The starting design is a 68-residue minibinder modelled against D-lyxose ketol-isomerase from Gammaproteobacteria, of which the sequence shown may be a single domain. The binder threads four strands among the target's own, pairing with them through backbone hydrogen bonds, while its loops reach neighbouring surfaces.

Target sequence: MKRSQINYVIDKAHAIAQTFRVCLPEFAYFTVDDWLQRERDNWQEVVDLQLGWDITDFGRGDFNQTGLTLLTMRNGALGSAAYPKPYAEKMLQIQQDQQTPWHFHTHKMEDILNRGGGDLCMQLAWANEANLCDDQRVITVSVDGQRIVAVP

Starting design: MKKVLDVVLEGGDPEGNRSTRLTFSSKDEETGKLGKLPIPMIAKKSKKRKTNFNFALVFVLELFLPKS

Folding the sequences together gives this model.
Amino acid sequence: MKRSQINYVIDKAHAIAQTFRVCLPEFAYFTVDDWLQRERDNWQEVVDLQLGWDITDFGRGDFNQTGLTLLTMRNGALGSAAYPKPYAEKMLQIQQDQQTPWHFHTHKMEDILNRGGGDLCMQLAWANEANLCDDQRVITVSVDGQRIVAVP
Amino acid sequence: MKKVLDVVLEGGDPEGNRSTRLTFSSKDEETGKLGKLPIPMIAKKSKKRKTNFNFALVFVLELFLPKS
């Protein structure tokens, strides 16, 4: 993606956060020059844990069809002496009809919260050894405390 | 006989005090085994409400599970 396209996406993301009265970490507003100056102010955690924006089209060249606007606000690593936090916190902004590619989640429990805007549609399944949907294995989730089980 | 779950988390207005939250784990509660979960996500306009929002604002909390 071009730098100007990335900057446009981030500017839009700031506006969305403001509309929904979501306060972002200070580093979510840093320019390139701010990053260079702020490294002297000991922002090492942001560098080490890759906090901040990740704007990607997954190499497909059509961000609006397949893309992700991601801000990692907090992160850590199990067993890390320096960063022992056992969780990550992320904000996503998903444009209308924009899709993410299949991502595999292992060794994680996740809460996914729709804070506002349009509906978030997701499809969940276990993966088999061929990385396809495992139609022999029941998946169960919780939505706001309600247990939901896949049905035949 | 599909074992695929479709989930829709409804959005809302900025001043609403409702949100919808999905919780899931790569650890299967019935077997206690770890697995892989492919998750495609798509934002759509709400069919139940007339709104001009063309995005979904989403937060994710990922709790790391130890290997067993």

All the structures and outcomes here come from computation, not from measurement. Each round makes one mutation in the parent sequence, the best design so far, and only a mutation predicted to improve binding is carried forward.

## Round 1: L9S

What does L9S, in the binder's first strand, do to binding strength? Predicted binding strength decreases.

The leucine nestles among the target's I112, L120 and M122. Serine keeps the backbone hydrogen bonds to target N114 and L120 but loses all that packing. A small polar group probably leaves this hydrophobic pocket underfilled, and strand pairing alone does not compensate.

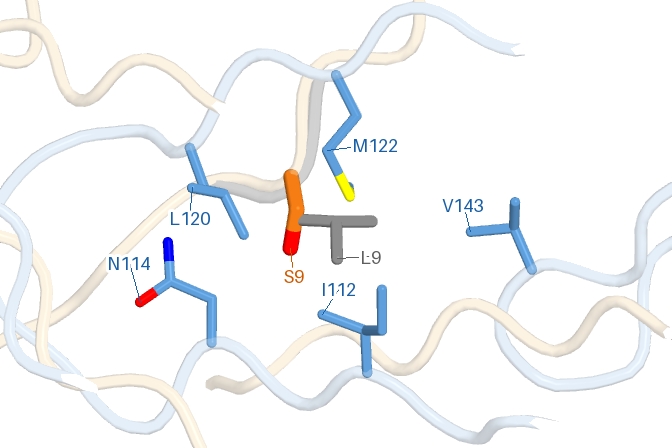
L9S beside target I112, N114, L120 and M122, with the old side chain gray, the new one orange and the target's residues blue. These views use one predicted model apiece and draw its polar contacts as dashes; the text follows the consensus of the predictions, so the two can differ.

## Round 2: K3R

Does K3R, near the binder's N-terminus, leave it binding better or worse than the parent sequence? Neither; predicted binding looks about equal.

Lysine and arginine both rest against the target's D135, Q136, R137 and V138. Both are long and positively charged, and this surface seems not to distinguish them. K3 stays.

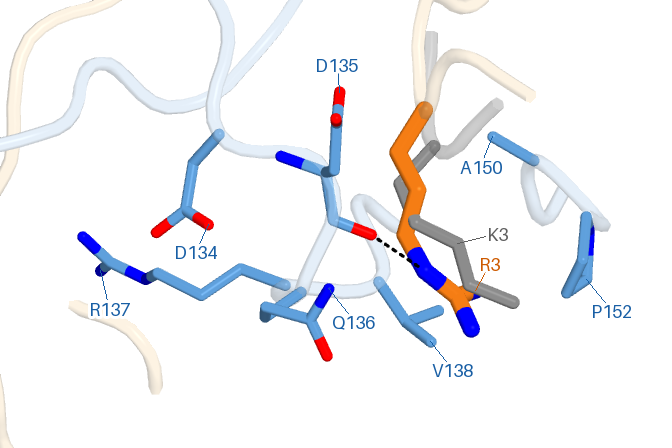
K3R with target residues D134 to V138, A150 and P152.

## Round 3: D28S

Is D28S, in the loop after the binder's second strand, likely to hurt the interaction? Yes, it is predicted to hurt.

The aspartate forms a salt bridge with target R137 and leans against target W126. Serine, shorter and uncharged, holds no lasting contact with the target, and the binder shifts position. Losing the charge pair plausibly removes an anchor for this loop.

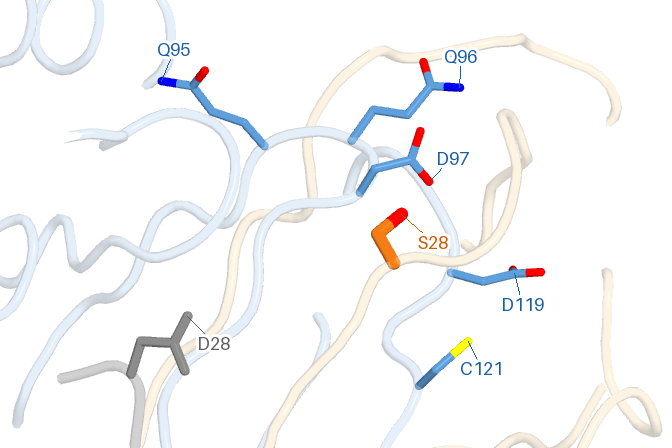
D28S, with the old binder laid onto the new pose and target Q95, Q96, D97, D119 and C121 drawn.

## Round 4: A56P

Does A56P, in the fourth strand, make a better, worse or equivalent binder? A worse one, by prediction.

The alanine's backbone hydrogen-bonds to target I94. Proline touches target G118 but loses that bond, and the binder's neighbouring F55 loses both its backbone bond to target G118 and its contact with target F20. Proline has no amide hydrogen to donate and restricts the backbone, which likely disturbs the strand pairing.

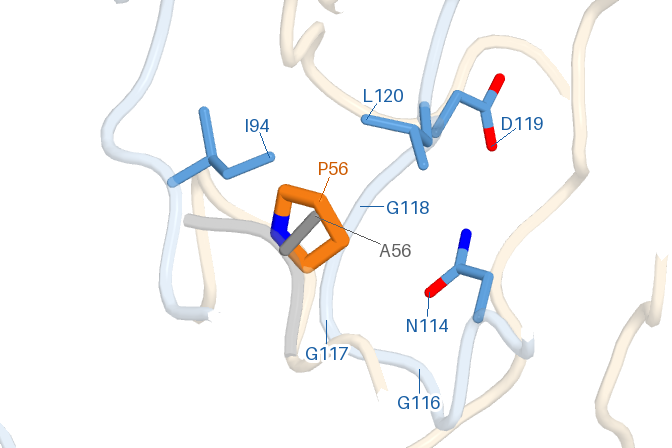
A56P among target I94, N114 and G116 to L120.

## Round 5: S26T

Would one expect S26T, just past the second strand, to bind less well than the parent sequence? No; better binding is expected.

The serine touches target T106 and hydrogen-bonds to the backbone of target H107 and K108. Threonine keeps those bonds and extends the packing to target H105 and K108. Its extra methyl group appears to fill space while leaving the hydroxyl in place. S26T joins the parent sequence.

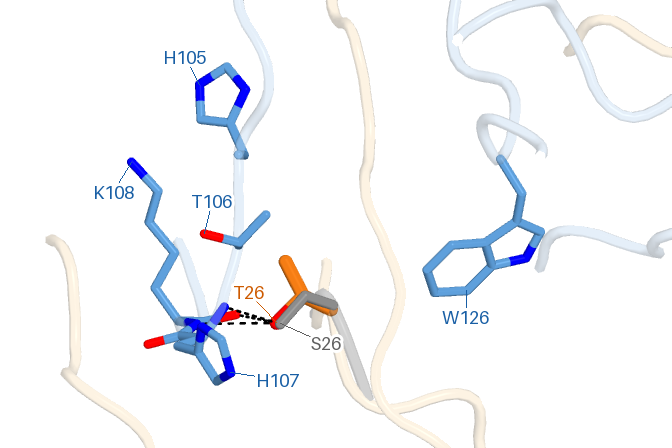
S26T with target H105, T106, H107, K108 and W126.

## Round 6: P38L

Does P38L, in the third strand, impair binding? No; predicted binding is left intact.

Proline and leucine both lie against the target's W102, F104 and A127. Leucine, which has an amide hydrogen to offer, adds a backbone hydrogen bond with target A125, but without a clear benefit. Either nonpolar residue seems to suit this aromatic patch, and P38 stays.

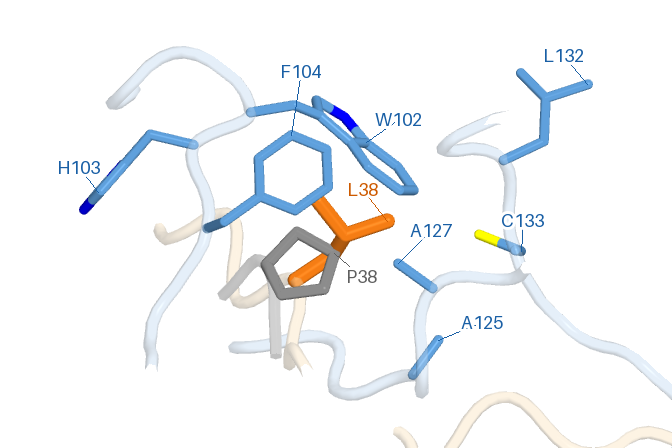
P38L with target W102, H103, F104, A125 and A127.

## Round 7: N54D

How does N54D, just before the fourth strand, affect binding strength? Predicted binding strength is essentially unchanged.

Both residues make a backbone hydrogen bond with target Q96, and the aspartate adds a salt bridge to target K12. A new charge pair need not pay off, perhaps because both partners must give up favorable contact with water. N54 is retained.

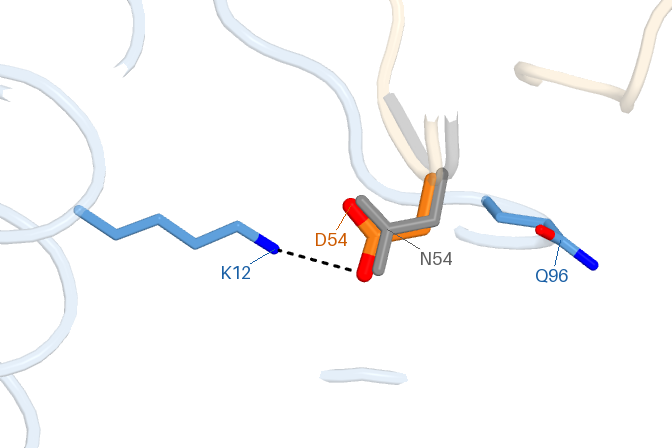
N54D with target K12 and Q96.

## Round 8: K67R

Is binding better or worse with K67R, in the binder's C-terminal tail? Neither; the prediction is about level with the parent sequence.

The lysine rests against target H107. Arginine does the same and adds a hydrogen bond to it. A bond so near the end of the chain, where residues are often mobile, may be worth little. K67 stays.

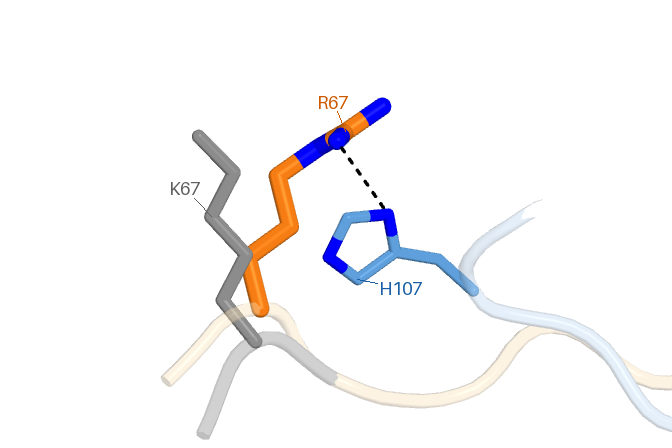
K67R beside target H107.

## Round 9: K67Q

Is K67Q, at the same position, likely to hurt the interaction? No, the predicted interaction stays about the same.

Glutamine drops the positive charge but still touches target H107. With lysine, arginine and glutamine faring alike, neither the charge nor an extra hydrogen bond seems to matter here. The parent sequence keeps its lysine.

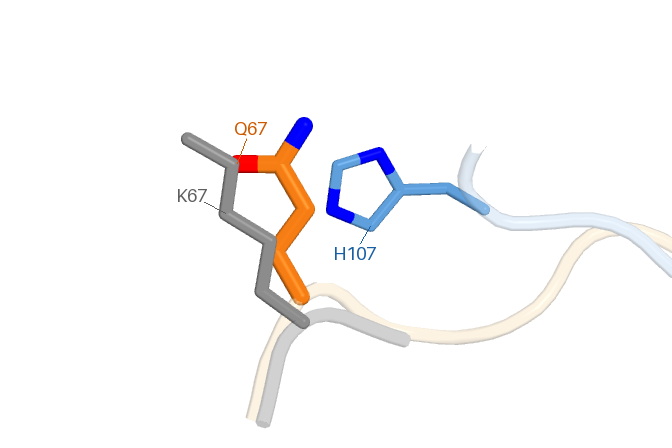
K67Q beside target H107.

## Round 10: D28K

Does D28K, back in the loop after the second strand, give a better, worse or equivalent binder? The prediction is a worse binder.

The aspartate's salt bridge to target R137 disappears, and lysine only grazes that residue and target W126. It also brings a positive charge near another. Together with D28S, this suggests that the site wants a negative partner for R137.

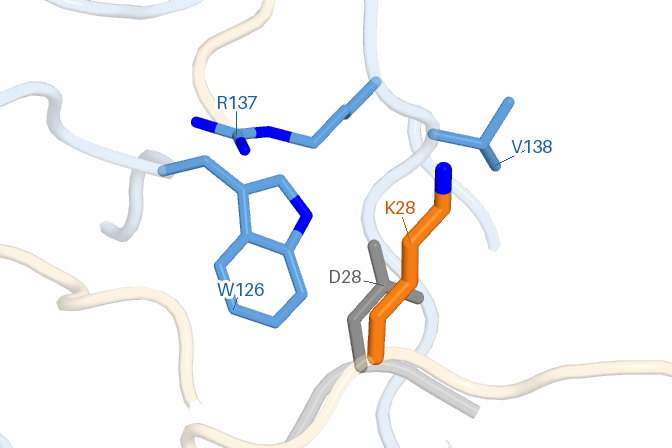
D28K with target W126, R137 and V138.

## Round 11: L65I

Is L65I, just after the fourth strand, expected to bind the target less well than the parent sequence? Yes, weaker binding is predicted.

Both isomers lie against target H107 and K108 and make a backbone hydrogen bond with H107, so the contacts do not explain the result. Isoleucine branches closer to the backbone and may fit this loop less comfortably, but that is a guess.

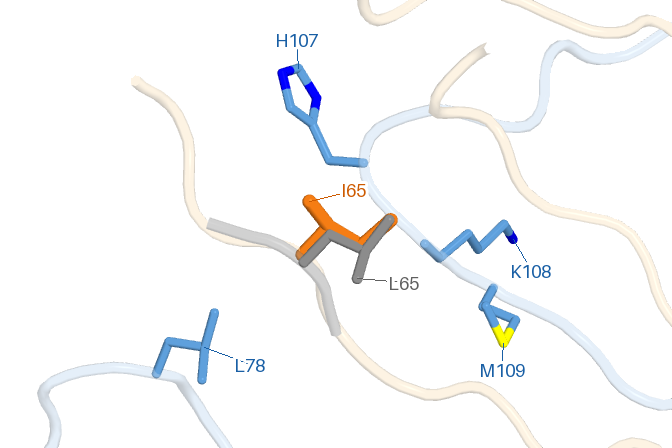
L65I with target L78, H107, K108 and M109.

## Round 12: L37D

Does L37D, at the start of the third strand, impair binding? Yes, predicted binding is impaired.

The leucine sits against target W126 and pairs its backbone with target H105. Aspartate loses both interactions and merely brushes target H107, while the binder's K36 loses contact with target T106. A short charged side chain is probably a poor substitute beside the tryptophan, and aspartate also tends to disfavor strands.

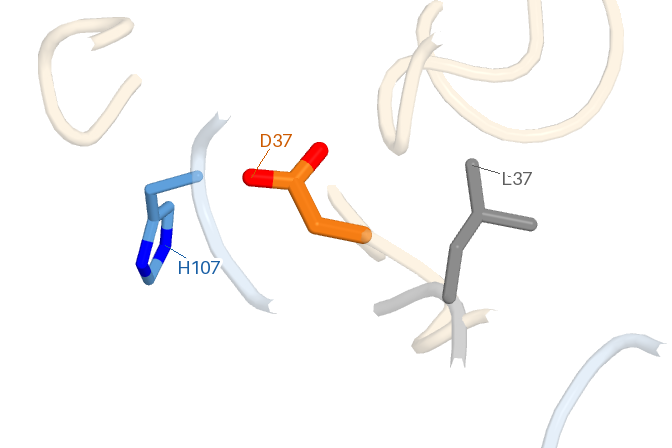
L37D, with the old binder laid onto the new pose and target H107 drawn.

## Round 13: A43T

What effect does A43T, late in the third strand, have on binding strength? Computed binding strength falls.

Threonine, like alanine, touches target I94 and makes a backbone hydrogen bond with target D97, so the local contacts offer no explanation. Earlier in the strand, the binder's I39 loses contact with target M122 and its P40 loses a backbone bond with target Q123. The bulkier residue may be nudging the strand out of place.

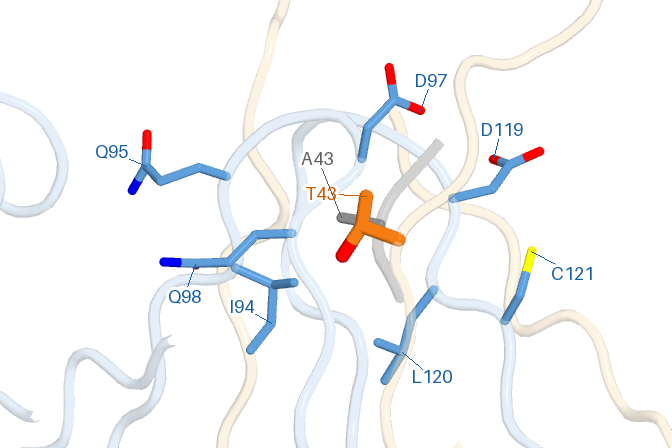
A43T with target I94, Q95, D97, Q98 and D119 to C121.

## Round 14: F53V

Does F53V, in the loop leading into the fourth strand, leave binding better or worse? Worse, according to the prediction.

The phenylalanine contacts both G117 and the helix residue F20 of the target. Valine keeps only G117. It is still hydrophobic, but apparently too short to replace the contact between two aromatic rings.

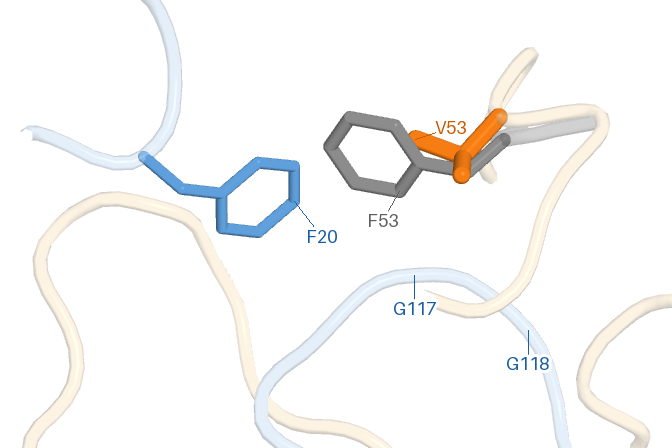
F53V with target F20, G117 and G118.

## Round 15: G35Y

Is G35Y, in the loop before the third strand, likely to hurt the interaction? Yes, the modelled interaction suffers.

Glycine makes only glancing contact with the target, whereas tyrosine settles against target W126 and R137. However, the binder's D28 loses its contact with W126, and its K36 loses a hydrogen bond to target N131. The ring may crowd a site already occupied, or the loop may need glycine's flexibility.

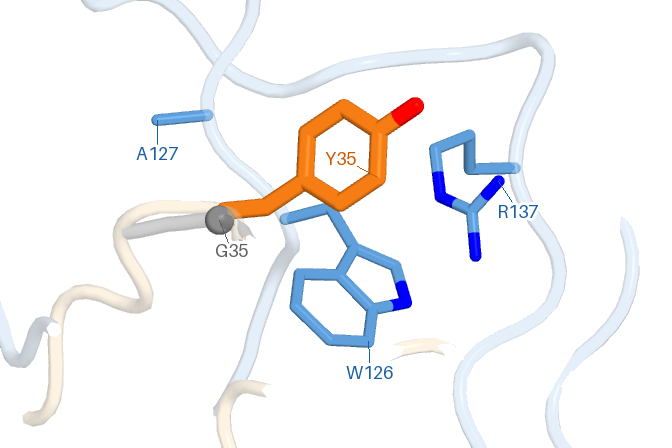
G35Y with target W126, A127 and R137.

## Round 16: P40F

Is the P40F variant, changed midway along the third strand, a better, worse or equivalent binder? It is predicted to be a better binder.

The proline touches target Q123 and makes a backbone hydrogen bond with it. Phenylalanine keeps both and also reaches target Q99, T100 and W102, while the binder's L37 gains contacts with target L124 and I139. The ring seems to cover surface that proline leaves open, and phenylalanine generally suits a strand better. P40F joins S26T in the parent sequence.

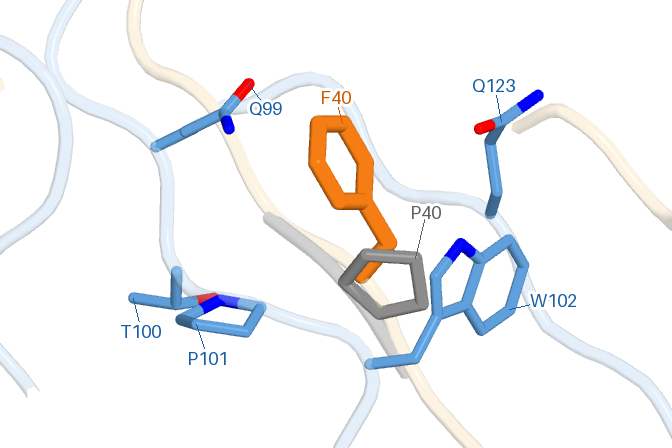
P40F with target Q99, T100, P101, W102 and Q123.

## Round 17: T26Q

Would one expect T26Q, just past the second strand, to bind less well than the parent sequence? Yes, far weaker binding is predicted.

Glutamine still touches target H105, T106 and K108, but trades threonine's side-chain hydrogen bonds to the backbone of H107 and K108 for one to the backbone of H105. The binder's F24 and L37 also lose interactions with target H105. Serine and threonine both hold a hydroxyl close to the main chain; glutamine probably overshoots that spot and disturbs its neighbours. T26 stays.

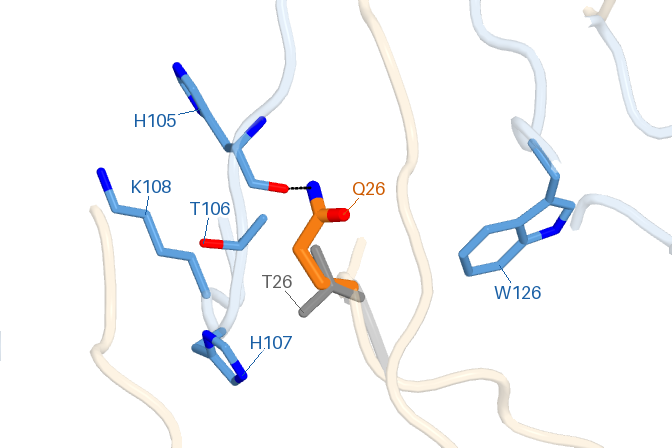
T26Q with target H105, T106, H107, K108 and W126.

## Round 18: K47R

Does K47R, in the loop after the third strand, impair binding? No; predicted binding holds about steady.

The lysine hardly meets target D119. With arginine, this position makes a hydrogen bond to D119 through its backbone, but no salt bridge. The side chain seems to contribute little either way, and K47 is retained.

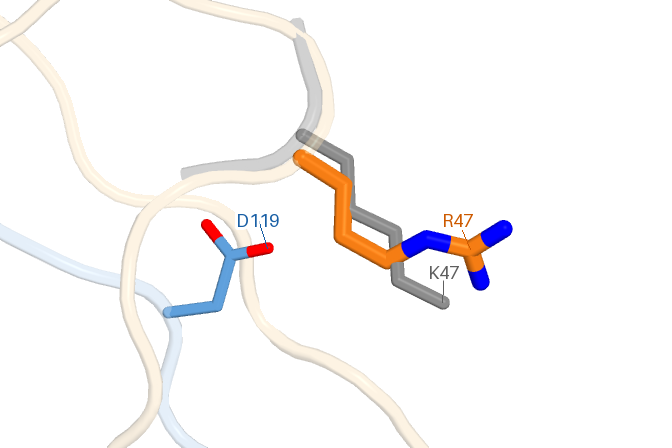
K47R beside target D119.

## What this target favors

The best design overall carries S26T and P40F. Its modelled interface is a confident one, and its predicted binding is far better than that of the starting design.

Final design: MKKVLDVVLEGGDPEGNRSTRLTFSTKDEETGKLGKLPIFMIAKKSKKRKTNFNFALVFVLELFLPKS

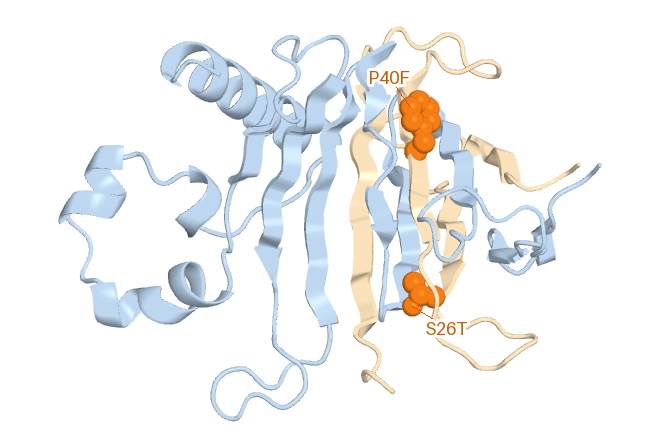
The final complex, with the target pale blue, the binder pale orange and the side chains that differ from the start as orange spheres.

The predictions favor a binder that keeps its strands paired with the target's and fits nonpolar side chains around that pairing. Leucine suits binder position 9, among target I112, L120 and M122, and position 37, against target W126. Phenylalanine suits position 40, across target Q99, T100, W102 and Q123, and position 53, against target F20.

Two polar sites also appear to carry the interface. Binder position 26 wants a short hydroxyl-bearing side chain for the backbone of target H107 and K108, with threonine ahead of serine and glutamine far behind. Position 28 wants a negative charge opposite target R137.

Binder positions 3, 38, 47, 54 and 67 tolerate the substitutions tried, and their added hydrogen bonds or salt bridges bring no clear predicted gain. The predictions argue against small polar residues at the hydrophobic sites, shortening F53, proline at 56, extra bulk at G35 or A43, and isoleucine in place of L65. Added size is favored where it seems to cover open target surface while preserving the residue's existing hydrogen bonds.